Tuning an antibody Fv against bacterial elongation factor P

The surface this Fv covers on elongation factor P is a patch of beta strands and adjoining loops, mixing exposed aromatic and aliphatic side chains with polar and acidic ones. None of these binders has been made or tested, so structures and binding effects alike are computed.

Target: MKSLVTGNVLDKTFRSGDKVEVPEVEEKQMQFLYKEGVNYHFMDEATYDQIFIEESSLGDTKNYLKESMVITVLFYKGRTIGVDIQNFVNLTITQTEPGIKGDTAQNATKPAVLETGYTVQVPLFVEQGDVIKVDTRTGQYIERVQK

Starting Fv: VH: DVQLQESGPSLVKPSQTLSLTCSVTGDSSSIKAWSWIRKFPGNRLEYMGYVKTDGSTYYNPSLKSRISITRDTSKNQYYLDLNSVTTEDTATYYCANGGQEYWGQGTLVTVSA VL: DIVLTQSPATLSVTPGNSVSLSCRASQSVYSALHWYQQKSHESPRLLIKFASTLLSGIPSRFSGSGSGTDFTLSINSVETEDFGMYFCQQIWRKLLTFGGGTKLEIK

Numbering runs sequentially along each chain, and binder residues are marked heavy or light. At the start, light His34, Ile91 and Leu96 surround target Tyr48, while light Tyr30 and Trp92 lie against target Tyr34. Heavy Gly99 hydrogen-bonds through its backbone to target Ala46 and Tyr48, and heavy Lys52 forms a salt bridge with target Asp49.

With serine in place of light Leu54 and aspartate in place of light Arg93, the binder is predicted to grip the target more tightly. Neither position holds a lasting contact before or after. A hydrogen bond appears between light Ser67 and target Glu67, so the benefit may be indirect. Both replacements enter the running best.

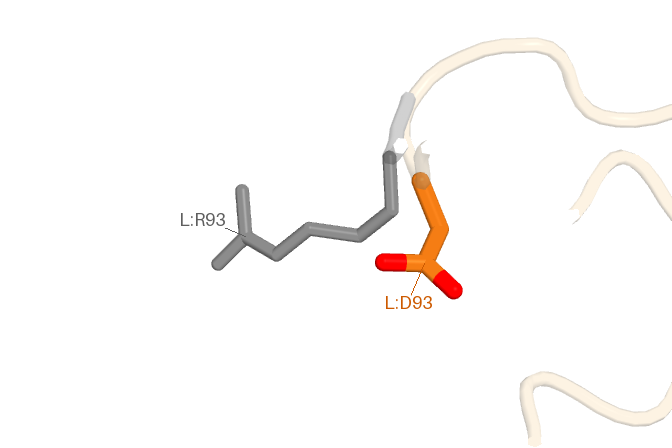
Aspartate (orange) in place of light Arg93 (gray), with no target residue, otherwise shown in blue, near enough to draw. In every panel, a dashed line is a polar contact in that particular model; the text follows the consensus of the predictions, so the two can differ.

The next mutant has glutamate in place of heavy Lys32 and phenylalanine in place of light Trp92, and its modelled binding is stronger than that of the running best. Heavy Lys32 rests against target Ala46, whereas the glutamate pairs with target Lys28, despite the like charge of target Asp44 nearby. Light Phe92 keeps the tryptophan's packing against target Leu33, Tyr34 and Gln50 and its backbone hydrogen bond to Gln50. Neither replacement can be credited alone, and both are kept.

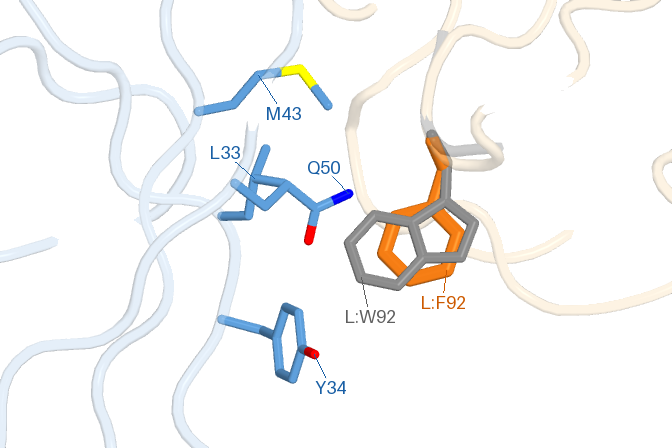
Phenylalanine in place of light Trp92, beside target Leu33, Tyr34, Met43 and Gln50.

Given serine in place of both heavy Ala33 and light Tyr30, predicted binding drops sharply. Heavy Ser33 settles against target Thr47, which the alanine only grazes. Light Ser30 trades the ring's contact with target Tyr34 for a hydrogen bond to target Ser68, and light Phe92 loses its packing with target Gln50. Lost aromatic packing is a plausible cause, and the pair is discarded.

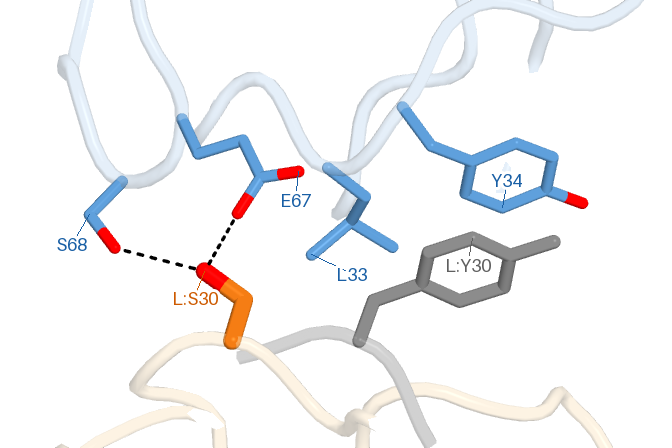
Serine in place of light Tyr30, with target Leu33, Tyr34, Glu67 and Ser68.

The form with glutamine in place of heavy Ala33 is expected to grip the target more tightly. Alanine scarcely reaches target Ala46 and Thr47, but glutamine lies against Thr47 and hydrogen-bonds to its backbone. Heavy Glu32 also gains contact with that threonine, and heavy Gln100 bonds to target Tyr48. A longer side chain with an amide tip seems to suit this loop's available backbone, and the replacement is carried forward.

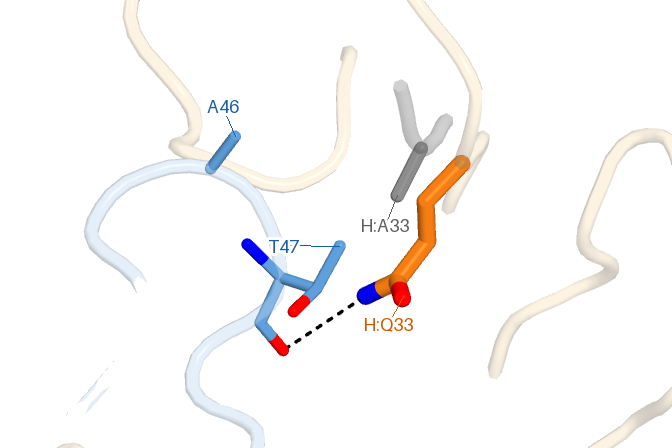
Glutamine in place of heavy Ala33, next to target Ala46 and Thr47.

For the mutant with isoleucine in place of heavy Gly99 and threonine in place of light Ser31, computed binding is weaker than that of the running best. Isoleucine adds packing against target Ala46 and Tyr48 but loses glycine's backbone bond to Ala46. Threonine keeps serine's bond to target Gln31 and gives up those to target Glu67 and Ser68. The heavy Glu32 salt bridge goes too. Added bulk apparently fails to repay the lost polar contacts, and neither replacement stays.

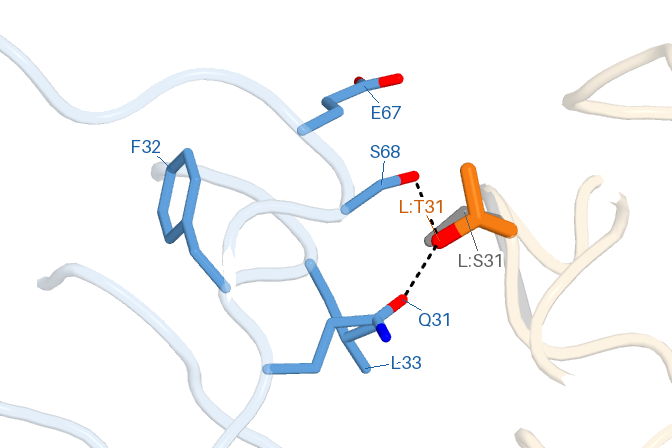
Threonine in place of light Ser31, with target Gln31, Glu67 and Ser68 among its neighbours.

With methionine in place of light Tyr30 and glutamine in place of light Phe92, predicted binding falls steeply. Both rings that meet target Tyr34 are gone, which may be the reason, but this mutant cannot be placed reliably on the target, so its contacts are unknown. The running best stands.

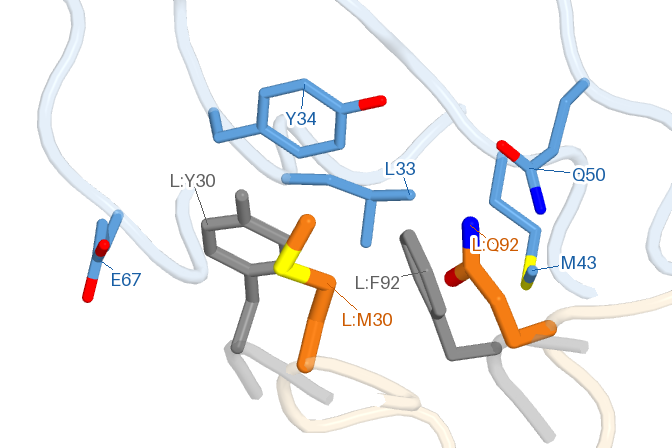
Methionine in place of light Tyr30 and glutamine in place of light Phe92, near target Leu33, Tyr34, Met43, Gln50 and Glu67.

The form with methionine in place of light Phe92 is predicted to grip about as tightly as the running best. It loses contact with target Leu33 but retains target Tyr34 and the backbone bond to target Gln50. A flexible hydrophobic side chain seems adequate here, though phenylalanine remains in the design.

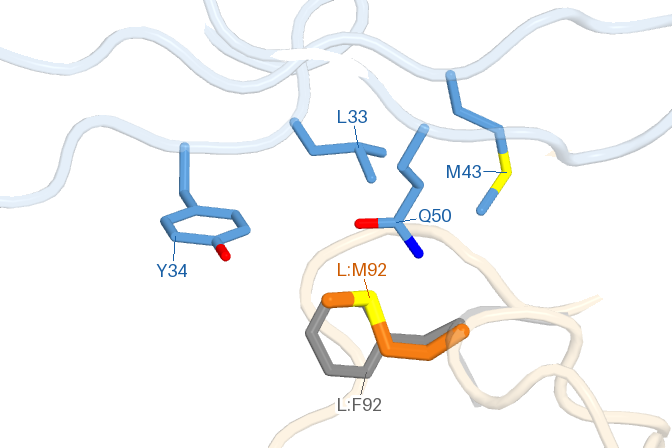
Methionine in place of light Phe92, beside target Leu33, Tyr34, Met43 and Gln50.

Another mutant carries phenylalanine in place of both heavy Tyr50 and heavy Gly98, and its modelled binding is far weaker. Heavy position 50 loses its marginal touch on target Asp49. Heavy Phe98 presses against target Thr47 and Tyr48, where glycine only skims Ala46 and Tyr48, and heavy Glu32 loses its contacts with target Lys28 and Thr47. The new ring may crowd the target loop, and the pair is dropped.

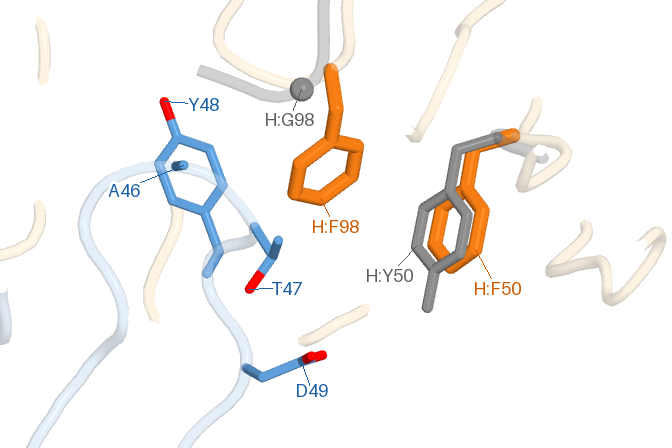
Phenylalanine in place of heavy Tyr50 and Gly98, with target Ala46, Thr47, Tyr48 and Asp49.

Given glutamine in place of light Tyr30 and proline in place of light His34, computed binding drops a long way. Glutamine leaves target Tyr34 and bonds to target Glu67, Ser68 and the Leu33 backbone. Proline cannot supply histidine's hydrogen bond to target Tyr48, heavy Gln100 loses its bond there too, and the binder shifts on the target. The new polar contacts seem poor compensation for disturbing both tyrosine sites, and neither replacement is kept.

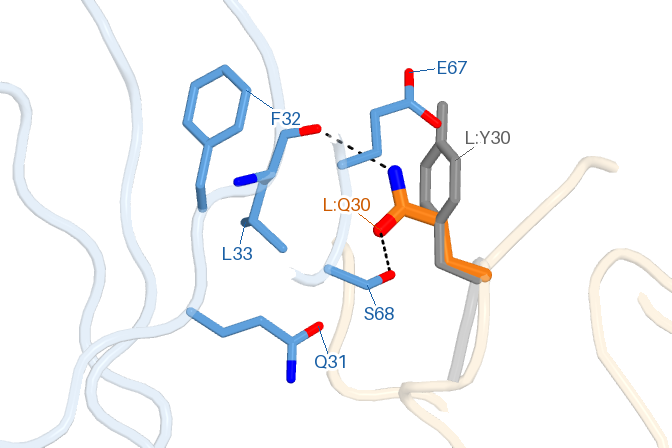
Glutamine in place of light Tyr30, with the old binder laid onto the new pose, near target Leu33, Glu67 and Ser68.

With lysine back in place of heavy Glu32 and valine in place of light Ile91, the binder is expected to hold on about as tightly. Lysine makes no stable contact, so the salt bridge to target Lys28 disappears along with the repulsion from target Asp44, perhaps offsetting each other. Valine keeps target Tyr48 but loses target Met43, while light Phe50 gains contact with Tyr48. The running best is unchanged.

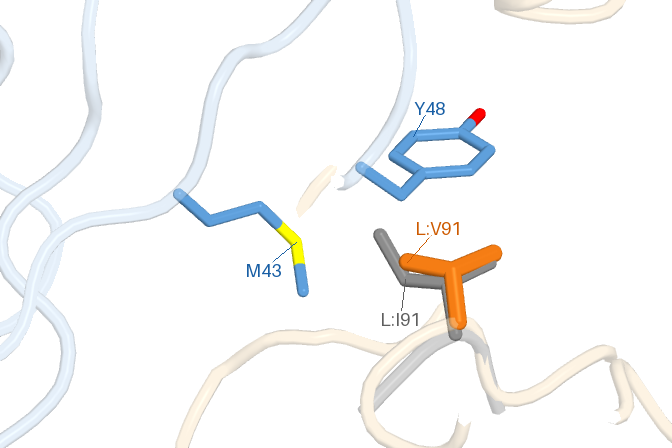
Valine in place of light Ile91, next to target Met43 and Tyr48.

For isoleucine in place of light Tyr30, predicted binding is weaker than that of the running best. Isoleucine still meets target Tyr34 and adds target Glu67, but the hydrogen bonds from light Ser67 to target Glu67 and heavy Gln100 to target Tyr48 vanish. A branched side chain may fit less well than a flat ring, and tyrosine stays.

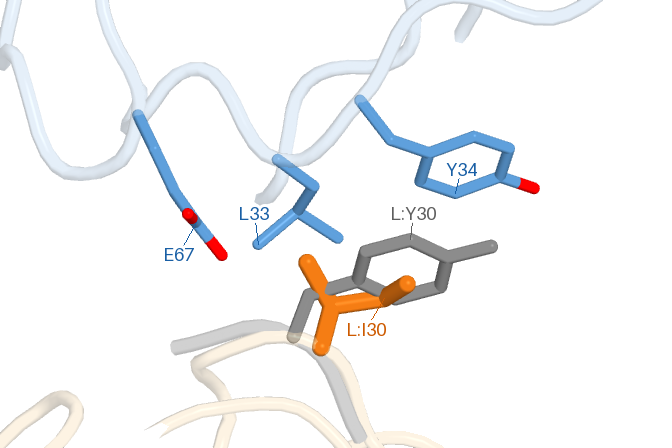
Isoleucine in place of light Tyr30, with target Leu33, Tyr34 and Glu67.

Given histidine in place of light Tyr30 and arginine back in place of light Asp93, modelled binding stays roughly level. Histidine preserves the packing against target Tyr34, suggesting that another flat ring can serve, although light Ser31 loses its bond to target Ser68. Light position 93 has no lasting contact with either charge. Neither replacement is adopted.

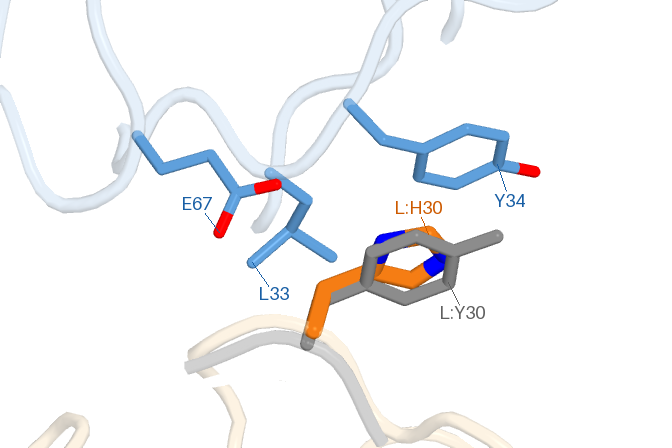
Histidine in place of light Tyr30, with target Leu33, Tyr34 and Glu67.

The form with valine in place of light Tyr30 is predicted to grip less tightly. Like isoleucine, valine keeps contact with target Tyr34 while the bond from light Ser67 to target Glu67 is lost. Hydrophobicity alone appears insufficient here, and tyrosine is retained.

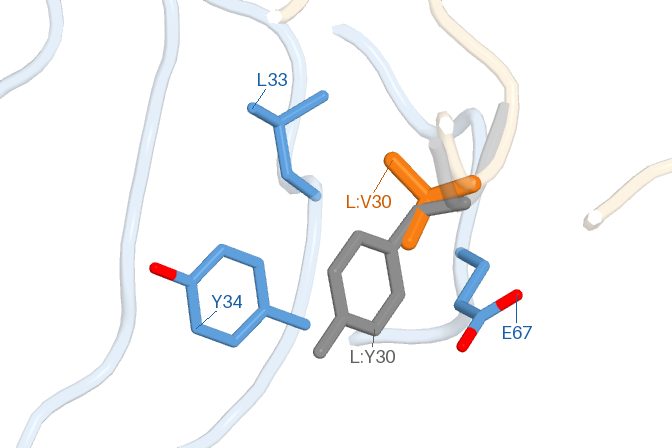
Valine in place of light Tyr30, with target Leu33, Tyr34 and Glu67.

In the mutant with isoleucine in place of light Tyr30 and leucine in place of light Ile91, computed binding is far weaker. The original residues cover target Tyr34, Met43 and Tyr48, but no dependable complex emerges to show what their replacements do. Light Ile30 alone costs less, so leucine probably adds to the damage, at least in this pairing. Both are rejected.

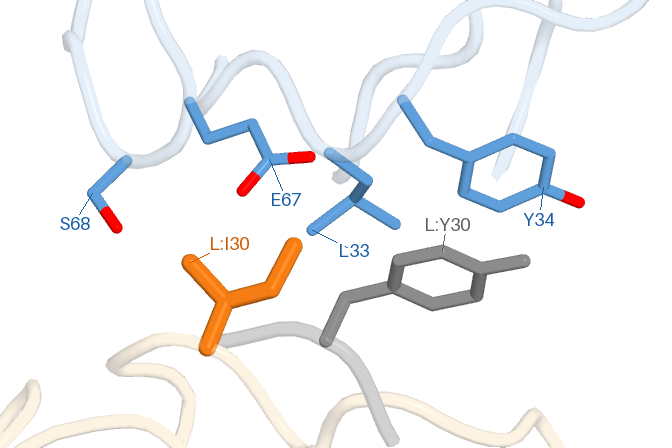
Isoleucine in place of light Tyr30, near target Leu33, Tyr34, Glu67 and Ser68.

The best design overall carries heavy Glu32 and Gln33 with light Ser54, Phe92 and Asp93. It is predicted to bind far better than the start, with a confidently modelled interface.

Final Fv: VH: DVQLQESGPSLVKPSQTLSLTCSVTGDSSSIEQWSWIRKFPGNRLEYMGYVKTDGSTYYNPSLKSRISITRDTSKNQYYLDLNSVTTEDTATYYCANGGQEYWGQGTLVTVSA VL: DIVLTQSPATLSVTPGNSVSLSCRASQSVYSALHWYQQKSHESPRLLIKFASTSLSGIPSRFSGSGSGTDFTLSINSVETEDFGMYFCQQIFDKLLTFGGGTKLEIK

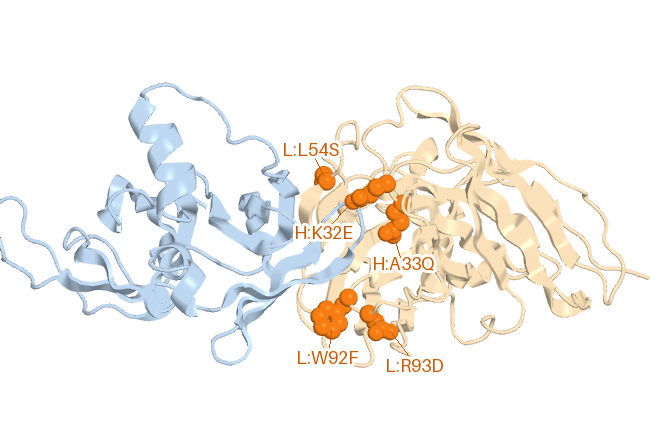
The final complex, with the target pale blue, the binder pale orange and side chains that differ from the start as orange spheres.

The predictions favor a binder that holds both target Tyr34 and Tyr48. Target Tyr34 is best served by a flat ring at light position 30 and a sizeable hydrophobic residue, such as phenylalanine or methionine, at light position 92. Target Tyr48 takes aliphatic packing from light positions 91 and 96, plus hydrogen bonds from light His34, heavy Gln100 and the heavy Gly99 backbone.

Around that core, the clearest predicted gain is heavy Gln33 reaching target Thr47. The favored design also keeps light Ser31 and Ser67 bonding to target Glu67, light Phe50 against target Met43, and heavy Lys52 and light Lys49 opposite target Asp49 and Glu45. Charge at heavy position 32 and light position 93 looks negotiable. The models argue against branched aliphatic residues at light position 30 and, on evidence from paired replacements only, against nonaromatic polar residues there, proline at light position 34 and bulk in place of heavy Gly98 or Gly99.